# Substitutions at a nanobody interface with 6-carboxy-5,6,7,8-tetrahydropterin synthase

The target is bacterial 6-carboxy-5,6,7,8-tetrahydropterin synthase: MKLEVYREVQFSSAHRLRNYRGKCENLHGHNWRVRLFVTREKLDETGFVMDFKVLDAVLKDIMELLDHKDLNSLKEFETVNPTAENIALLVFRLAEEKISVIDKEAKVSKVCVWESDKSCAIVEA

The starting nanobody, numbered sequentially along its chain, is: EVQLQASGGGLVQAGGSLRLSCAASRSIFNAFLMGWYRQAPGKQRELVASILRDDVTYYPDSVKGRFAISRDNAENTVYLQMNSLKPEDTAVYYCNTLTSSSRQFWGQGTQVTVSS

All structures and binding effects described here are computed predictions, not experimental measurements.

## CDR2 and CDR3 against the target's helices

With D54Y and S101Y, predicted binding is on par with that of the starting nanobody, which serves as the baseline. In CDR2, D54 forms a salt bridge with target K60, whereas Y54 rests against target A57 and K60 and hydrogen bonds to target E64. In CDR3, S101 has no steady partner, while Y101 reaches target L65 and E76, hydrogen bonding to the latter. The added contacts may only offset the lost salt bridge, and neither substitution is kept.

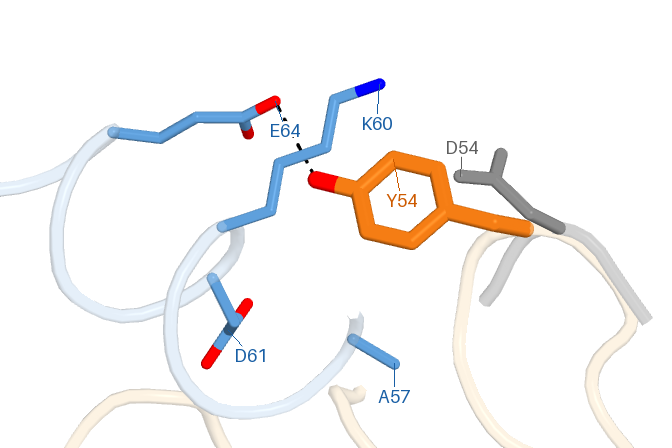
D54Y is shown near target A57, K60, D61 and E64, with the old side chain in gray, the new one in orange and target residues in blue. Here and below, any dashes link polar atoms that lie close in one sampled model; the discussion ignores those that don't recur across predictions.

Under Y58K and L98H, modelled binding is severely impaired. In the baseline, Y58 of CDR2 lies against target I102 and hydrogen bonds to target D103, while L98 of CDR3 meets target K98 and V101. The variant cannot be placed reliably on the target, so its contacts are unknown. More polar side chains plausibly suit this largely hydrophobic surface poorly. The baseline stays.

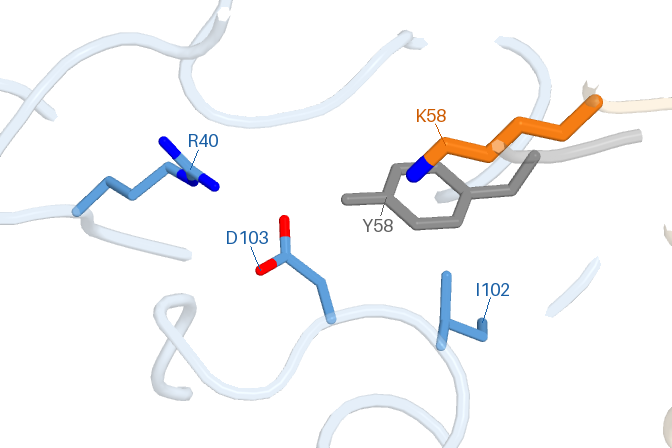
Y58K is shown with target R40, I102 and D103.

Taken together, D54Y, Y58L and S102N appear to favor binding in the prediction. Binder Y54 again trades the salt bridge for packing against target A57 and K60. Binder L58 gives up the tyrosine's bond to target D103 and spans target V54 and I102, a natural match for an aliphatic side chain. In CDR3, N102 keeps the serine's hydrogen bond to target E97, and its longer amide adds bonds to target K98 and the backbone of target L94.

These gains seem to outweigh the contacts that binder L33 and Y37 lose around target V101, although no single substitution can be credited. This design becomes the baseline.

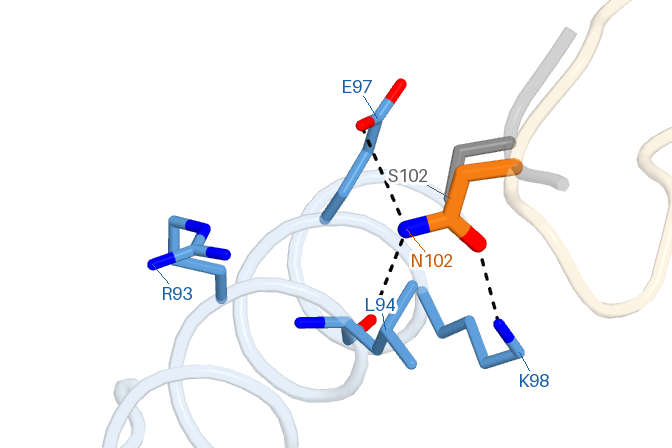
S102N is shown with target R93, L94, E97 and K98.

## CDR1 and its neighbors between the helices

The predicted change in binding for F32Y with L58R is a decrease. F32 of CDR1 sits among target V58, D61, K98 and I102. Tyrosine there adds a hydrogen bond to the backbone of target K98 but loses target I102. Binder R58 retains the leucine's partners, adding a bond to the backbone of target I102 and a salt bridge with target D103. Elsewhere, binder Y54 and L98 lose some packing. The new polar bonds may not repay the cost of taking polar groups out of water, and the pair is dropped.

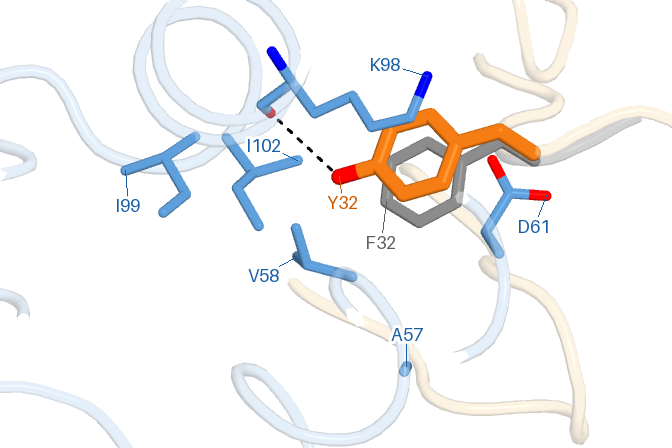
F32Y is shown among target V58, D61, K98 and I102.

The design carrying F32Y, T99I and S100K is predicted to bind far more weakly than the baseline. Besides altering the phenylalanine, it replaces binder T99, which only grazes target K98, and binder S100, which touches target L65 and hydrogen bonds to target D61 and, through its own backbone, to target K98. No dependable bound arrangement emerges. Lysine may be too long to take over the serine's role, but its effect cannot be separated from the others. The baseline is unchanged.

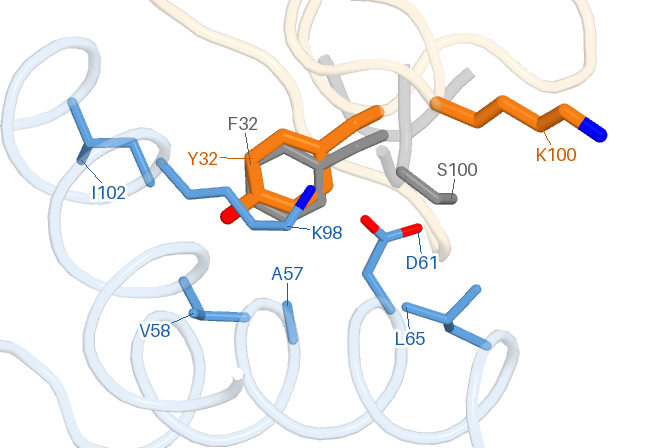
F32Y and S100K are shown with target V58, D61, L65, K98 and I102.

Under L33Q and Y54N, computed binding is greatly impaired. L33 of CDR1 only brushes target V101 and I102, and its replacement brings a polar side chain against that isoleucine. Binder N54 hydrogen bonds to the backbone of target K53 but loses the ring's packing against target A57 and K60. Either change could be costly, since one mismatches a hydrophobic surface and the other leaves target K60 without a ring or an opposite charge. Both are discarded.

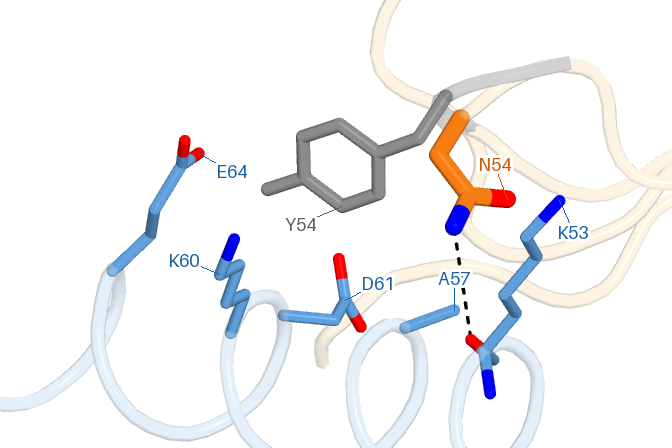
Y54N is shown with target K53, A57, K60, D61 and E64.

As a pair, A31M and Y54E appear neutral for predicted binding. Position 31 in CDR1 makes no lasting target contact as either alanine or methionine. Binder E54 exchanges the tyrosine's packing for a salt bridge with target K60, like that of the original aspartate. A lysine offers both a hydrocarbon stem and a charged tip, which may be why a ring and an acid can each serve here. The baseline keeps A31 and Y54.

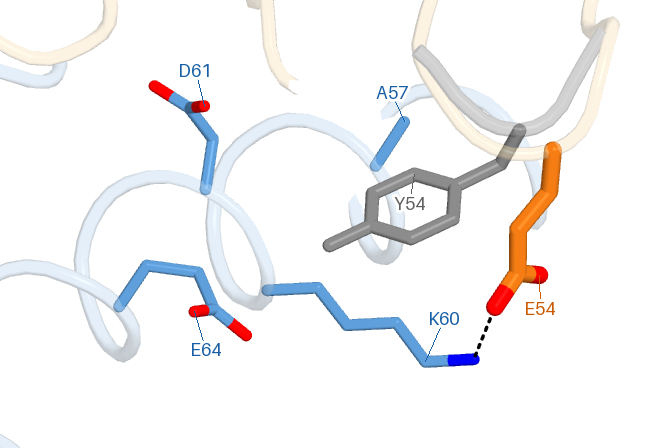
Y54E is shown with target A57, K60, D61 and E64.

For F32I with L58F, the expected change in binding is a large decrease. Baseline F32 and L58 both lean on target I102, with target V58 beside the former and target V54 beside the latter. The variant has no trustworthy placement to compare. Both replacements are hydrophobic, which suggests that shape matters too: a branched isoleucine cannot reproduce a flat ring, and phenylalanine needs more room than leucine. Neither is retained.

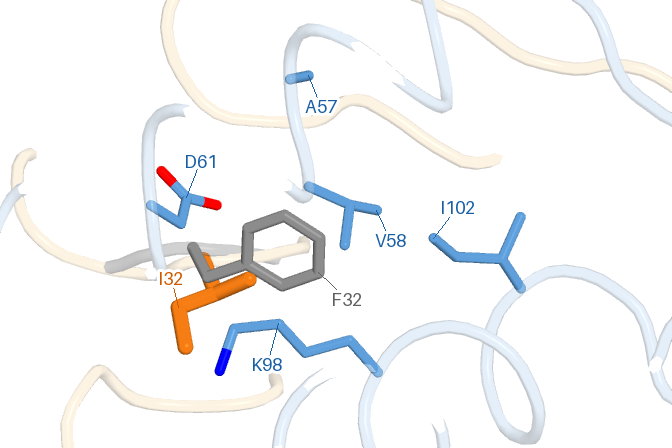
F32I is shown among target A57, V58, D61, K98 and I102.

## CDR2 and CDR3 along target residues 53 to 65

With L52V and T99Y, modelled binding is weaker than that of the baseline. L52 of CDR2 reaches target I102, whereas the shorter valine only skims target A57. Binder position 99 stays at the fringe of target K98 despite its larger side chain. Binder L33 and framework D61 pick up contacts, but binder L58 loses target I102 and binder N102 no longer packs against target L94. Thinner coverage of the target's isoleucine is a plausible cause, and the design is set aside.

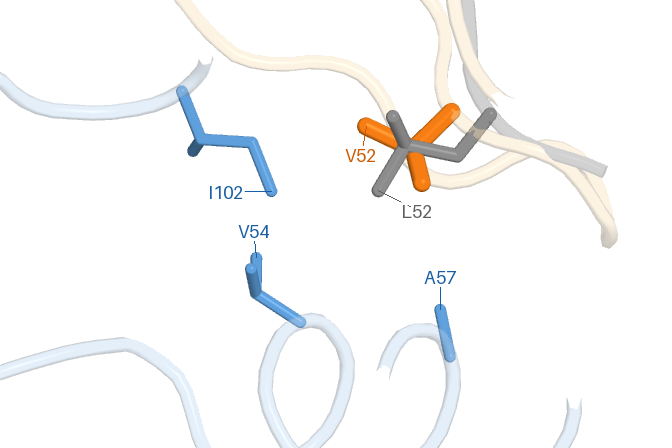
L52V is shown with target V54, A57 and I102.

Binding under R53K, L58Y and S100N is predicted to be impaired. Lysine at CDR2 position 53 preserves the arginine's salt bridges with target D61 and E64. The restored binder Y58, however, touches target I102 without reaching target V54, and binder N100 loses the serine's hydrogen bonds and its contact with target L65. Added packing by binder F32, L33 and V56 apparently does not compensate. The contacts point toward positions 58 and 100 without isolating either, and the baseline stands.

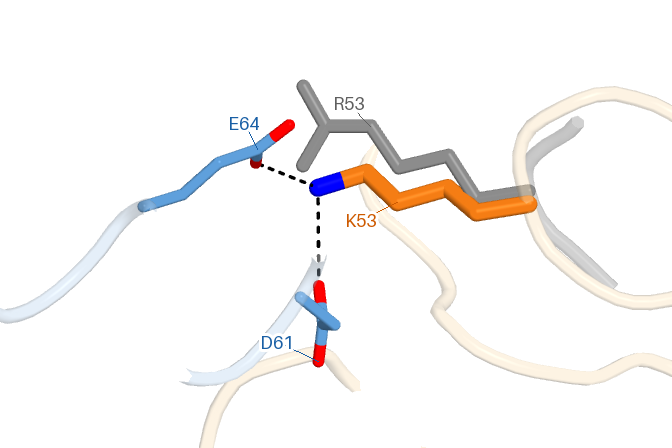
R53K is shown with target D61 and E64.

In combination, R53A and S100K appear to strongly disfavor binding in the model. Alanine removes the salt bridges from binder position 53 to target D61 and E64. Binder K100 takes up those same acids, but gives up the serine's hold on target L65 and K98. Despite new framework contacts, binder L58 and N102 lose packing against target I102 and L94, respectively. Supplying the positive charge from another loop seems a poor replacement for the original arrangement, and the pair is rejected.

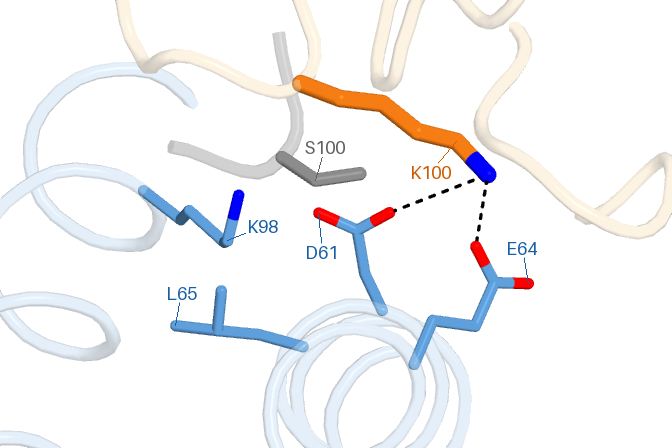
S100K is shown with target D61, E64, L65 and K98.

For V56P with Q104N, essentially no change in binding is predicted. V56 of CDR2 lightly touches target K53 and V54, while proline settles against target K53 and A57. Meanwhile, binder L52 loses target I102, so the packing changes may cancel. In CDR3, position 104 remains marginal to target E97 with either amide. The substitutions look tolerated but are not carried forward.

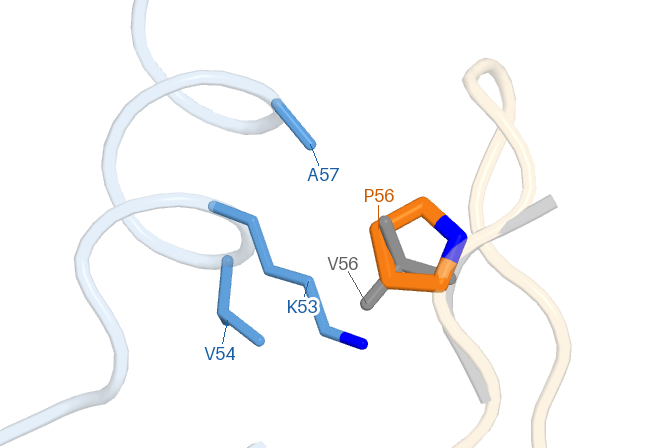
V56P is shown with target K53, V54 and A57.

## CDR1 and the rim of the interface

The F32R and L33V design is expected to bind much more weakly than the baseline. It yields no reliable complex, so only the old contacts can guide an explanation. Binder L33 hardly meets the target, whereas F32 lies against target V58, D61, K98 and I102. Placing a charged arginine in that partly hydrophobic site is the likelier problem, although the valine may contribute. The baseline keeps both original residues.

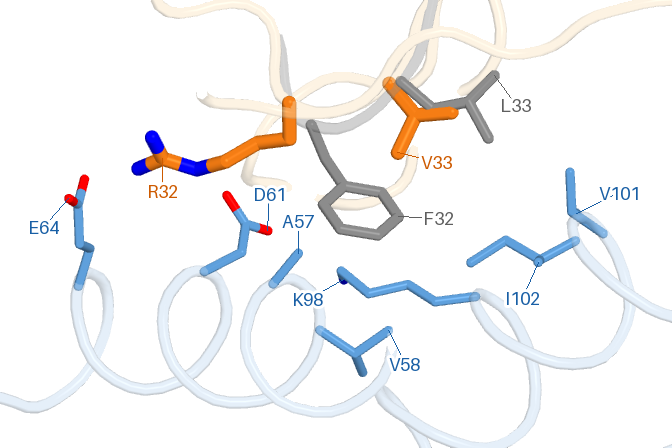
F32R and L33V are shown with the variant laid onto the earlier design's pose, near target V58, D61, K98, V101 and I102.

Under N30S and A31M, predicted binding is improved. In CDR1, N30 has no stable contact and S30 only grazes target D61, while binder position 31 has no steady partner before or after. The contacts do not explain the gain. Both substitutions enter the new baseline.

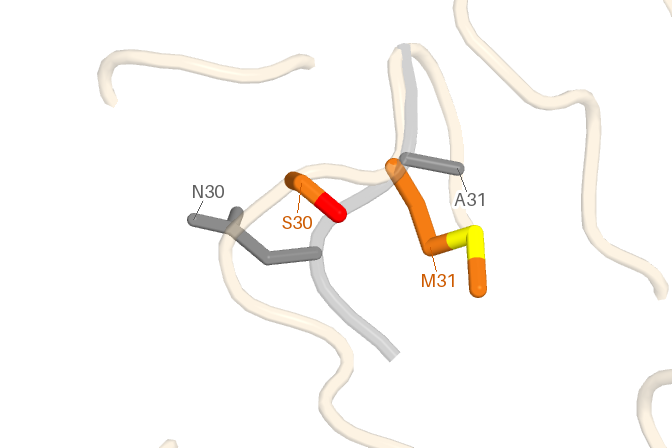
N30S and A31M are shown with the old binder laid onto the new pose and no target residue close enough to draw.

Taken together, S30Y and S101Y appear to favor modelled binding. Binder Y30, like the serine, makes only glancing contact with target D61. Binder S101 sits loosely near target L65, L94 and K98, whereas Y101 lays its ring against target L65 and E76 and hydrogen bonds to that glutamate. Binder N102 loses its bond to target E97.

The tyrosine's reach at position 101 is the visible gain, but it made the same contacts alongside D54Y with no net benefit. Its value may depend on the surrounding sequence, or Y30 may contribute. This design becomes the baseline.

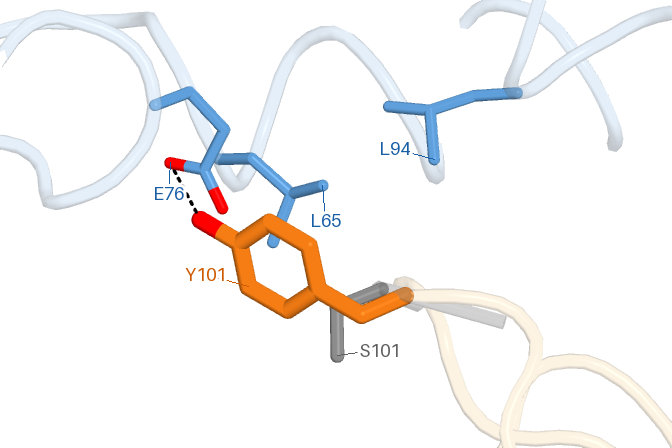
S101Y is shown with target L65, E76 and L94.

## The loops around target I102 and K98

The computed change in binding for Y54S with L58K is a steep decrease. Binder S54 scarcely reaches target A57 and loses target K60. Binder K58 lies along target I102 and D103 but leaves target V54. Although binder Q104 gains a hydrogen bond to target E97, binder R53 loses its salt bridge to target D61 and binder Y101 its bond to target E76. Reduced CDR2 packing may therefore unsettle the wider interface. Neither substitution is kept.

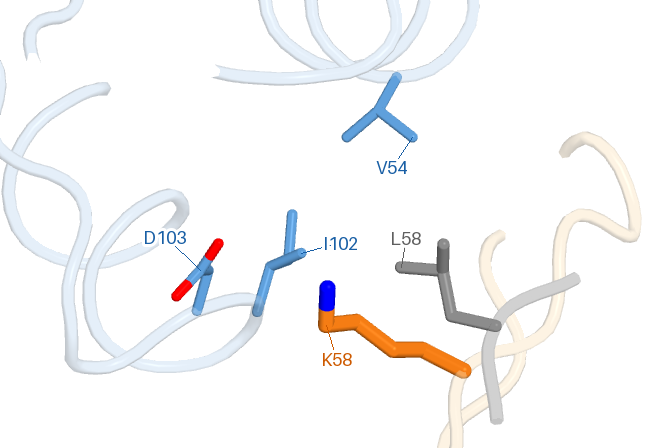
L58K is shown with target V54, I102 and D103.

With F32I, L52I and V56I, predicted binding is far weaker than that of the baseline. Before the change, binder F32 fills the space between target V58 and I102, binder L52 touches target A57 and I102, and binder V56 meets target K53. The variant's position on the target is too uncertain to read. F32I has now appeared in sharp losses with different companions, which casts suspicion on removing the ring without proving it responsible. The baseline holds.

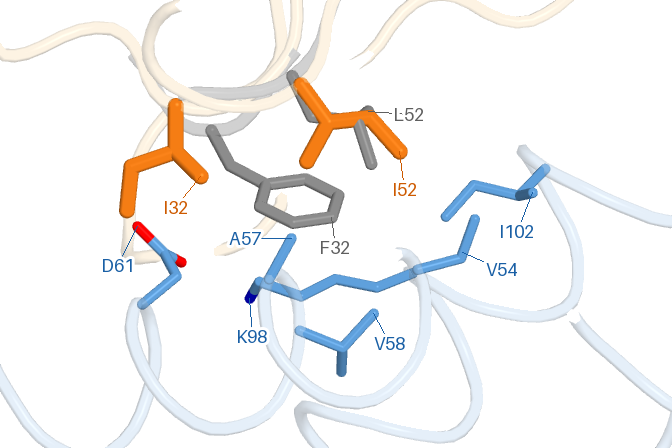
F32I and L52I are shown with the variant laid onto the earlier design's pose, near target V54, A57, V58, D61, K98 and I102.

Under L58T, S100D and N102A, expected binding is severely impaired. No credible complex is obtained, but the baseline contacts suggest several costs. Threonine offers less hydrophobic surface to target V54 and I102. Aspartate puts a negative charge where serine hydrogen bonds to the acidic target D61. Alanine lacks the amide that can bond to target K98 and the backbone of target L94. These substitutions are all dropped.

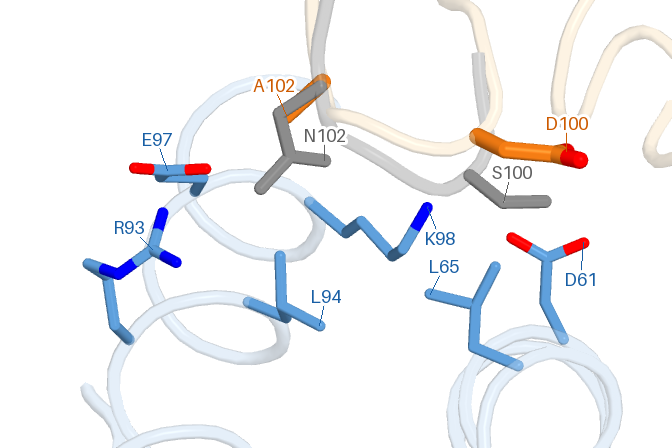
S100D and N102A are shown with target D61, L65, L94, E97 and K98.

## The interface as a whole

The best design carries N30Y, A31M, D54Y, Y58L, S101Y and S102N, and is predicted to bind far better than the starting nanobody.

Its sequence is: EVQLQASGGGLVQAGGSLRLSCAASRSIFYMFLMGWYRQAPGKQRELVASILRYDVTLYPDSVKGRFAISRDNAENTVYLQMNSLKPEDTAVYYCNTLTSYNRQFWGQGTQVTVSS

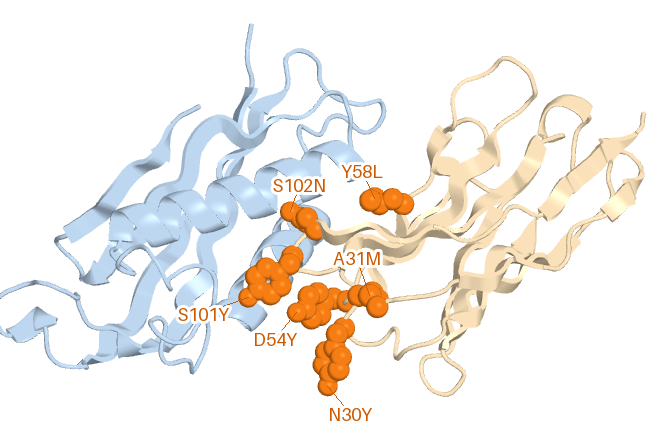
The final complex is shown with the target in pale blue, the binder in pale orange and the side chains that differ from the start as orange spheres.

The predictions favor a binder that covers target V54, A57, V58, V101 and I102 with well-fitted hydrophobic side chains: phenylalanine at binder position 32 and leucines at 52, 58 and 98. Around these, they favor a positive residue at 53, here arginine, facing target D61, and a tyrosine or an acid at 54 beside target K60. In CDR3, the preferred set is a small hydrogen-bonding serine at 100, a tyrosine at 101 reaching target L65 and E76, and an asparagine at 102 bonding to target L94 and K98. Binder Y30 and M31 belong to the best design but have no clear contact role.

The predictions disfavor designs that replace binder F32, put a charged or small polar residue at 58, leave 54 small and neutral, remove the charge at 53, or enlarge or charge S100. Because the substitutions come in combinations, each of these preferences is an inference. Overall, the models favor keeping the hydrophobic center closely packed and adding polar bonds where they leave that packing intact.